Interviewer: A tryptophan sits on a helix of our target, a DUF3783 domain-containing protein from a Thermoplasmatota archaeon, facing a 90-residue minibinder.

The target sequence is MNPGILVYGYDKHDADLICESITQTLQKPIFVTSAVDNESETINSLIDQQHQNKFEEKNTKIIMFISIKNEEIQQILKVFPINVKRPIFCGLTKHNISWPFTDLQEHLLEEQSYWEQQKSTN

The binder starts as MSIKEEFESLVIQVRYYEKVAPEKEIERVLVFYLVRLDDIENLIEETIRVIPKASPEERKELERILKELKELKEEVSRLYEKYKAIEEAQ

Backbone model:
């Protein structure tokens, strides 16, 4: 599987900055897929890119790394654009590749909600 | 968000994943800990930059937080290496 990212929740300007940073860091082309207007599609369907990418600002921002080595992810994080809001980062797995994007999104938000509950228990 | 609030958030997130990390999603667990390590390193750097500008009272608290951040970094590094070894054994 070729290296790439699923990106969600950024407008085109910010998505372009992210993609340029990752491409420059890896020194090789990556594919980019967006779930905007295709949120009910499975992750593997979005990777097949049967759709044109749309980039639209959303409250929830997600970047999934696809077939990118851990050492490379480490470097991507170190140089992530400082003027772009940091997303929820996640990796592709053999289990989540078959999930609809809406299920991935719900899962990640449930994790965030849990630790935010811990902060608000005063 | 203050340095203290960011530190407390990082502790909560690490403690959460220690309890619930899905062993079947090892690649996602590794990415989670890599991101936490990056966040911790950035907060250490910010804390070091802020300390000489802080009031005596604030400095004392920031120095405590800096020590705890360094300890957290070591802990998360060990967690990352643990899951990295599990991945390599599969």
């Amino acid at each position: 599987m070729n290296p790439g990212i699923l990106v969600y929740g950024y407008d085109k300007h910010d998505a372009d900055l992210i993609c340029e940073s990752i491409t420059q860091t890896l020194q090789k082309p990556i594919f980019v897929t967006s779930a905007v207007d295709n949120e009910s599609e499975t992750i593997n369907s979005l990777i097949d890119q049967q759709h044109q990418n749309k980039f639209e600002e959303k409250n929830t921002k997600i970047i999934m790394f696809i077939s990118i080595k851990n050492e490379e992810i480490q470097q991507i994080l170190k140089v992530f654009p400082i003027n772009v809001k940091r997303p929820i980062f996640c990796g592709l797995t053999k289990h989540n590749i078959s999930w609809p994007f809406t299920d991935l999104q719900e899962h990640l938000l449930e994790e965030q909600s849990y630790w935010e509950q811990q902060k608000s228990t005063n | 968000m203050s340095i203290k609030e960011e530190f407390e958030s990082l502790v909560i997130q690490v403690r959460y994943y220690e309890k619930v990390a899905p062993e079947k999603e090892i690649e996602r667990v590794l990415v989670f800990y890599l991101v936490r390590l990056d966040d911790i390193e950035n907060l250490i750097e910010e804390t070091i930059r802020v300390i000489p500008k802080a009031s005596p009272e604030e400095r004392k608290e920031l120095e405590r937080i800096l020590k705890e951040l360094k300890e957290l970094k070591e802990e998360v590094s060990r967690l990352y290496e643990k899951y990295k070894a599990i991945e390599e054994a599969q």

How do they meet?

Designer: All structures and binding effects here are model predictions, not experimental findings. That tryptophan, the target's W115, meets the binder's first helix, while the second helix lies against F65, I73, L77 and F89. Mutations are always in the binder, and residues numbered above 60 are the target's unless I say otherwise.

Interviewer: Y16 rests on E111 and Y114, K24 hydrogen-bonds to H95 through the backbone, and D39 pairs with R86. What does Y16D/K24P/D39P do?

Designer: Predicted binding suffers badly, and no reliable pose emerges. Proline could distort the loop or second helix, and aspartate could repel E111, but the causes can't be separated.

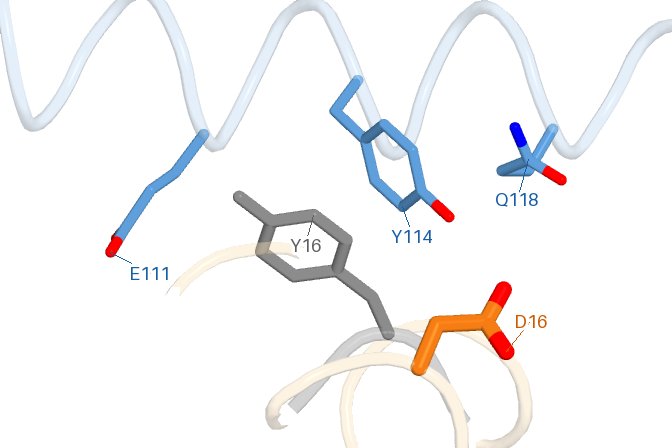
Y16D beside the target's E111, Y114 and Q118, with the old side chain gray, the new one orange and target residues blue. These views use one predicted model apiece and draw its polar contacts as dashes; some don't hold up in repeat predictions, and the text doesn't count them.

Interviewer: Y17 hydrogen-bonds to E111, L34 lies against N70, I73 and Q74, and D38 touches L77 and pairs with R86. Which binds more tightly, Y17A/L34R/D38E or the parent sequence?

Designer: The parent sequence, by a wide predicted margin. R34 hydrogen-bonds to Q74, but A17 loses contact and E38 lacks the salt bridge. Putting a charge against greasy I73 may contribute.

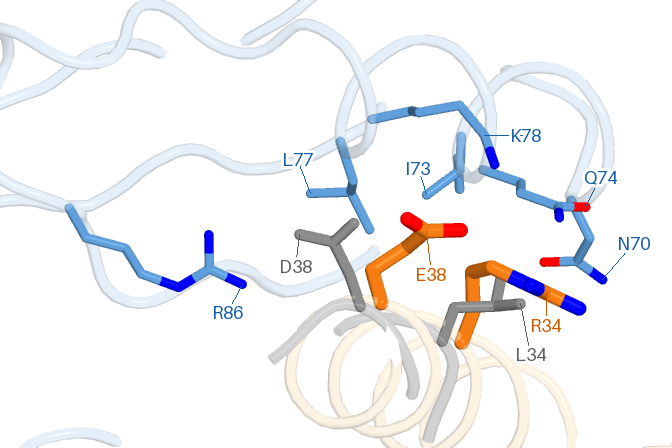
L34R and D38E near the target's I73, Q74, L77 and R86.

Interviewer: Y17F alone removes the hydroxyl that bonds to E111. Is binding tightened or loosened?

Designer: Seemingly neither, in the model. F17 makes no lasting contact, so that hydrogen bond appears dispensable.

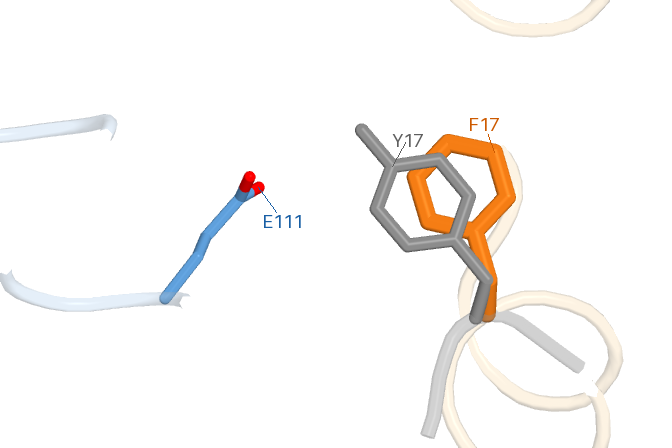
Y17F with the target's E111.

Interviewer: Q13 leans on W115. If I introduce Q13E, does binding go down?

Designer: No, it's predicted to hold steady. E13 keeps W115 and forms a salt bridge with K119, but Y17 loses E111, so the changes may cancel.

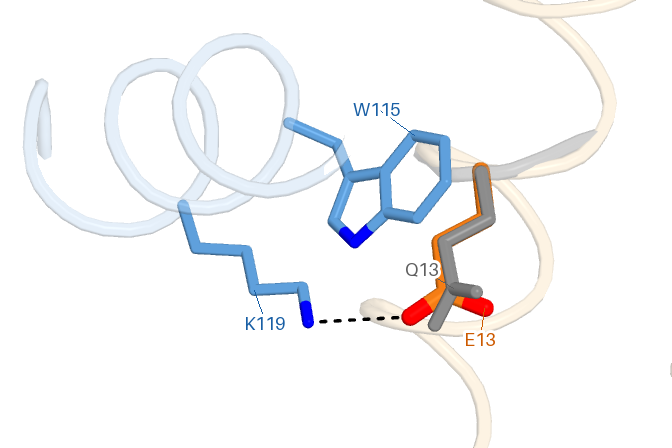
Q13E with the target's W115 and K119.

Interviewer: M1 only grazes K119. Does M1Y reduce the binder's hold?

Designer: No, the modelled hold is about the same. Y1 finds no stable partner, probably because this end is peripheral.

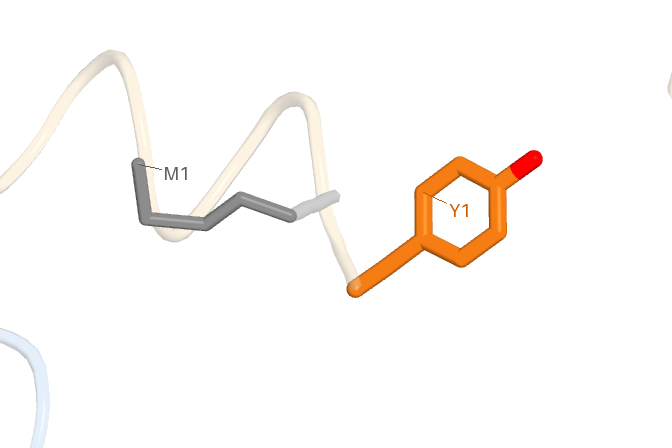
M1Y, with the old binder laid onto the new pose and no target residue close enough to draw.

Interviewer: E27, on the second helix, brushes L92 and T93. Suppose it becomes E27M?

Designer: Binding is expected to weaken. M27 additionally skims I68, N70 and I73 without settling against them. The contacts don't explain the loss.

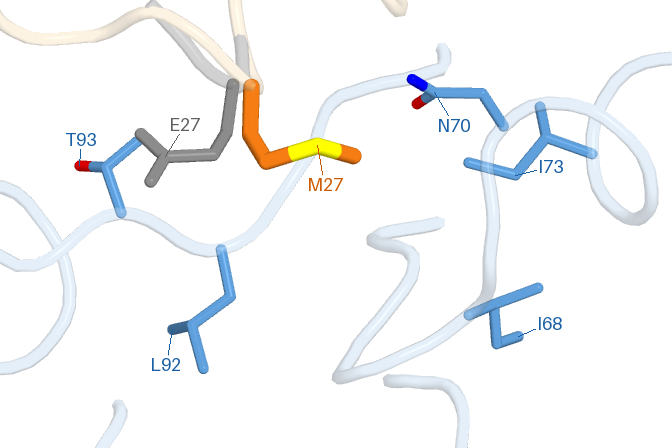
E27M near the target's I68, N70, I73, L92 and T93.

Interviewer: Loop residue E25 lightly touches T93, H95 and their neighbours, L34 sits on I73, and D38 pairs with R86. Characterise E25V/L34F/D38Y.

Designer: Very unfavourable, as predicted. The binder shifts, V25 loses contact, and Y38 reaches K78 and the backbone of L77, while V35 comes off L77. The two larger rings may displace the helix, though neither is tested alone.

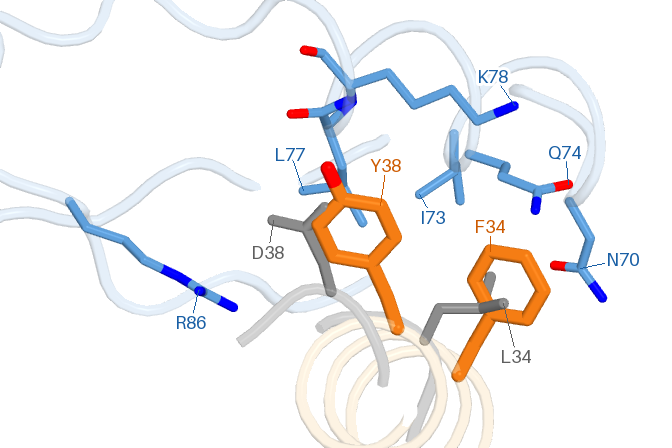
L34F and D38Y near the target's I73, Q74, L77, K78 and R86.

Interviewer: D38L alone replaces that partner of R86. How does it compare with the parent sequence?

Designer: Their predicted binding looks equivalent. L38 still rests on L77, and new polar contacts from K24 and E25 may offset what is lost. This salt bridge seems optional.

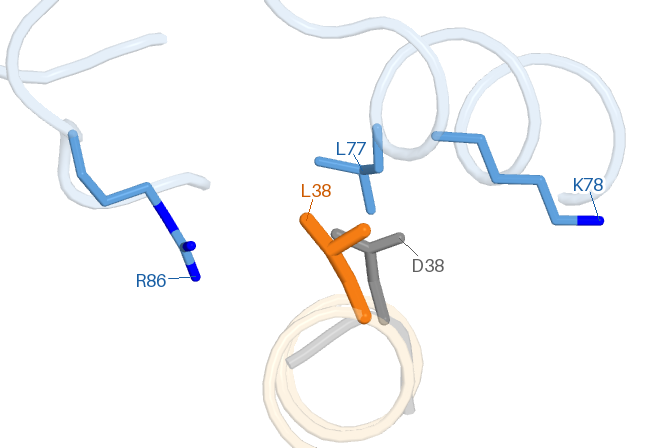
D38L with the target's L77, K78 and R86.

Interviewer: Y16 covers E111 and Y114, D38 meets L77 and R86, and the binder's K84, on its third helix, grazes N70. Does Y16K/D38L/K84E tighten or loosen binding?

Designer: It loosens it greatly, going by the prediction. K16 moves to W115 and Q118, I12 loses both, and the binder's E84 sits near the like-charged E71. Since D38L is tolerated alone, suspicion falls on the other two.

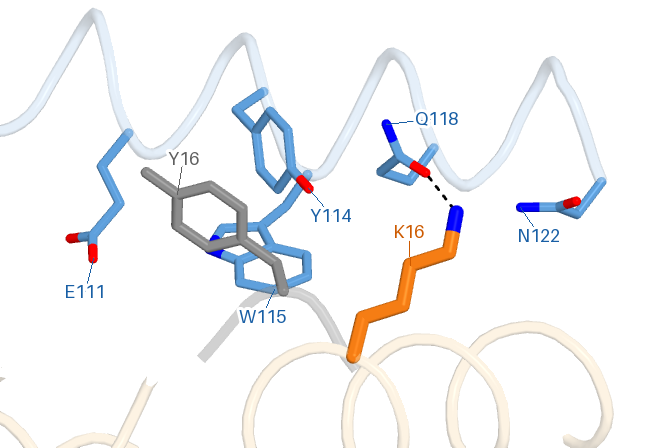
Y16K near the target's E111, Y114, W115 and Q118.

Interviewer: I12 touches W115, Q118 and K119, alongside Q13 on W115 and Y16 on Y114. With I12E/Q13E/Y16E, does binding go down?

Designer: Yes, computed binding drops. E13 again pairs with K119, but E12 keeps only Q118, and E16 trades its old partners for W115. Q13E is neutral alone, so losing the isoleucine or tyrosine surface is the likelier cause.

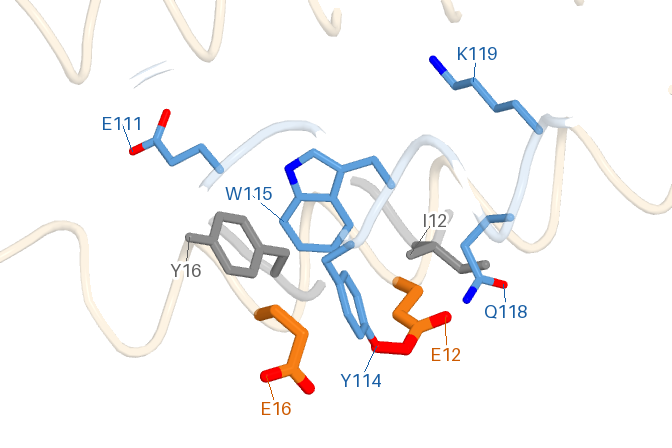
I12E and Y16E near the target's E111, Y114, W115, Q118 and K119.

Interviewer: E25 makes only glancing contacts around T93 and H95. Does shortening it with E25D reduce the hold?

Designer: No, the predicted hold becomes firmer, and this mutant becomes the parent sequence. D25 nestles against T93 and H95, hydrogen-bonding to both. K24 pairs with E111, and R28 swaps a hydrogen bond with H107 for one with the backbone of F89. A shorter side chain may let the loop sit better.

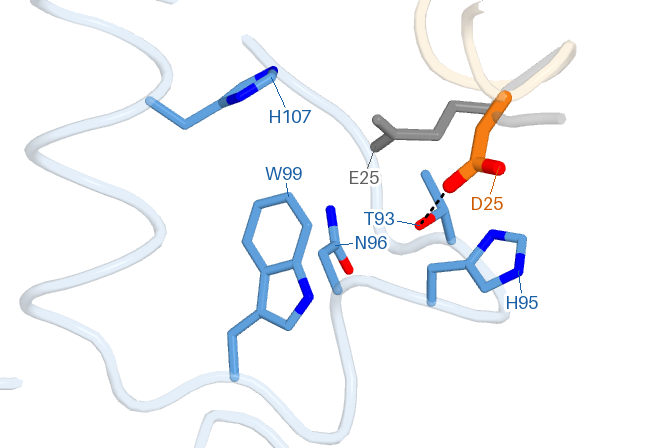
E25D near the target's T93, H95, N96, W99 and H107.

Interviewer: K19 has no steady partner, R28 bonds to F89 and pairs with E111, and D39 pairs with R86. What would happen with K19R/R28W/D39M?

Designer: Binding is predicted to improve, so all three join E25D in the parent sequence. W28 lies against C90, T93, L104, H107 and L108, R19 hydrogen-bonds to Y114, and M39 makes no lasting contact. A broad ring plausibly suits that largely nonpolar pocket, but no mutant isolates its contribution.

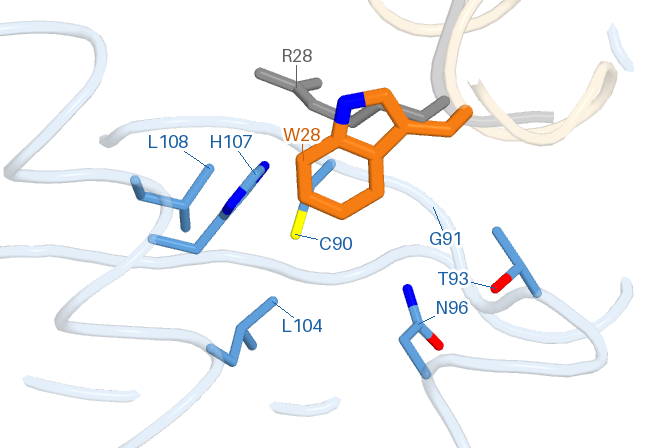
R28W among the target's C90, T93, L104, H107 and L108.

Interviewer: R36 just brushes W115. What is the effect of R36K?

Designer: Neutral, with predicted binding essentially unaltered. K36 loses that faint contact, which probably adds little.

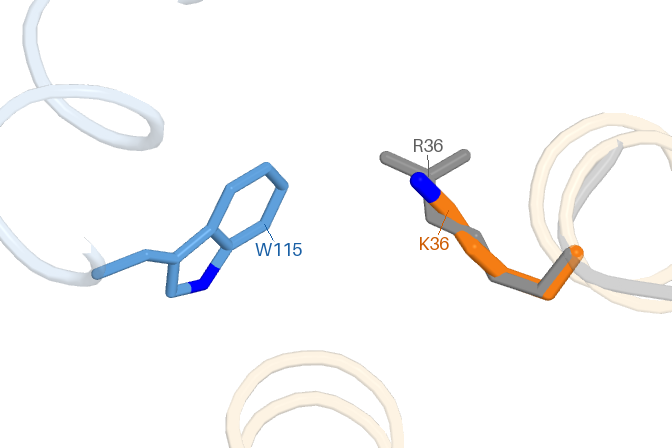
R36K with the target's W115.

Interviewer: V35 sits against L77 and F89. Which binds more tightly, V35L or the parent sequence?

Designer: The parent sequence does, in the model. L35 keeps both partners, but V31 loses F65. The extra length may prop the helix away from the target.

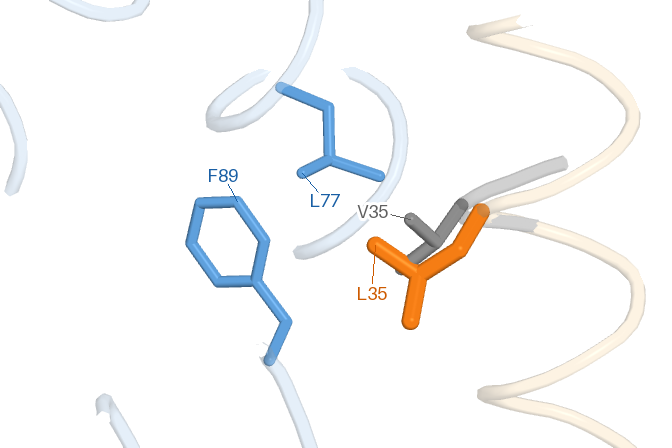
V35L with the target's L77 and F89.

Interviewer: D25 hydrogen-bonds to T93 and H95. Is binding tightened or loosened by D25S?

Designer: Neither, by the look of the prediction. S25 touches only T93 and makes neither bond, so we keep aspartate, but its advantage over glutamate may owe more to size than to hydrogen bonding.

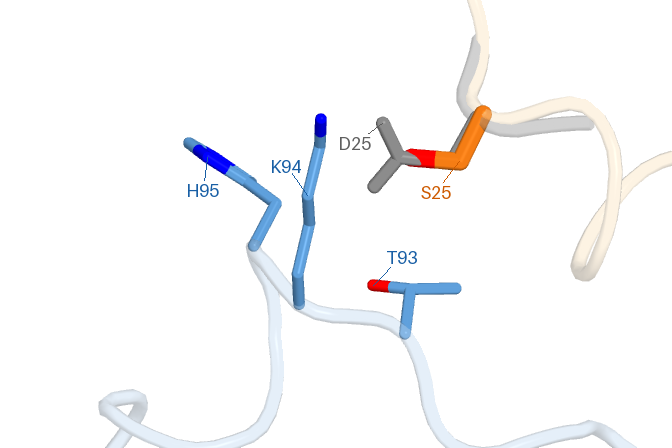
D25S near the target's T93, K94 and H95.

Interviewer: D25 holds T93 and H95, V31 rests on F65 and C90, and L34 on N70, I73 and Q74. If I introduce D25L/V31Y/L34F, does binding go down?

Designer: Yes, it's predicted to drop sharply. L25 keeps only H95, Y31 moves to G91, and F34 retains leucine's partners, while W28 loses T93 and V35 loses L77. Crowding is plausible, though no single mutation can be blamed.

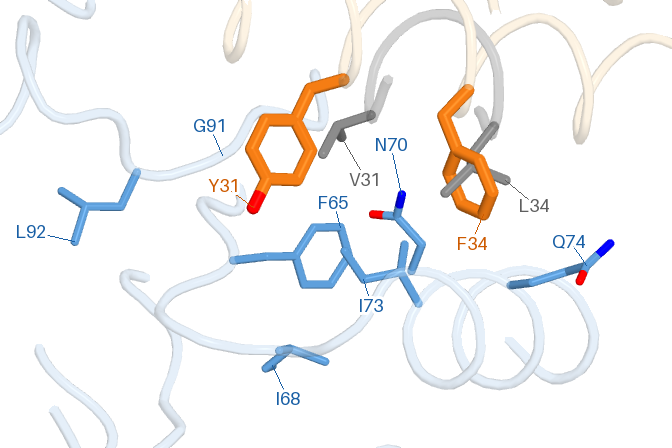
V31Y and L34F near the target's F65, N70, I73, Q74 and G91.

Interviewer: Which design comes out best overall?

Designer: The one carrying K19R/E25D/R28W/D39M, predicted to bind far better than the start, with a confidently modelled interface.

Its sequence is MSIKEEFESLVIQVRYYERVAPEKDIEWVLVFYLVRLDMIENLIEETIRVIPKASPEERKELERILKELKELKEEVSRLYEKYKAIEEAQ

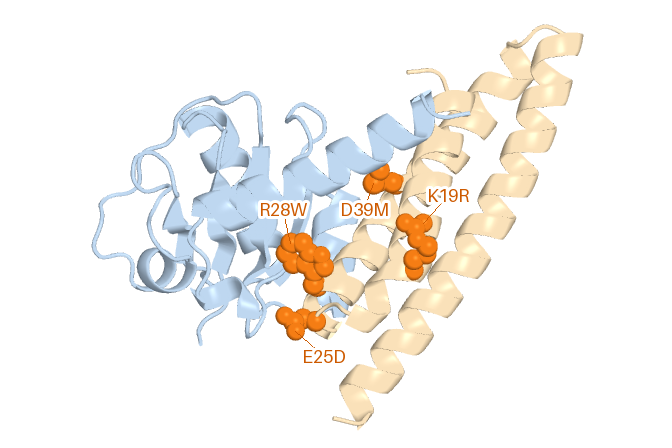
The final complex, with the target pale blue, the binder pale orange and side chains that differ from the start as orange spheres.

Interviewer: So what does this target want from a binder?

Designer: The predictions favor a closely fitting, largely nonpolar face. On the first helix, I12 and Y16 cover the region around Y114 and W115, with Q13, Y17 and the second helix's F32 also touching that tryptophan. In the loop, they favor a short polar residue at 25, aspartate or serine, beside T93. The second helix does best with modest aliphatic side chains, V31, L34 and V35, and with W28 in the pocket by L104 and L108, though that tryptophan shares its credit with R19 and M39.

Individual polar contacts seem negotiable: the Y17 hydrogen bond and D38 salt bridge can each go, and a new salt bridge to K119 brings no net gain. The predictions argue against leucine at 35 and methionine at 27. More tentatively, because these appear only in combinations, they argue against charges at 12, 16 or 34, aromatic rings at 31 or 34, greasy residues at 25, and prolines at 24 or 39.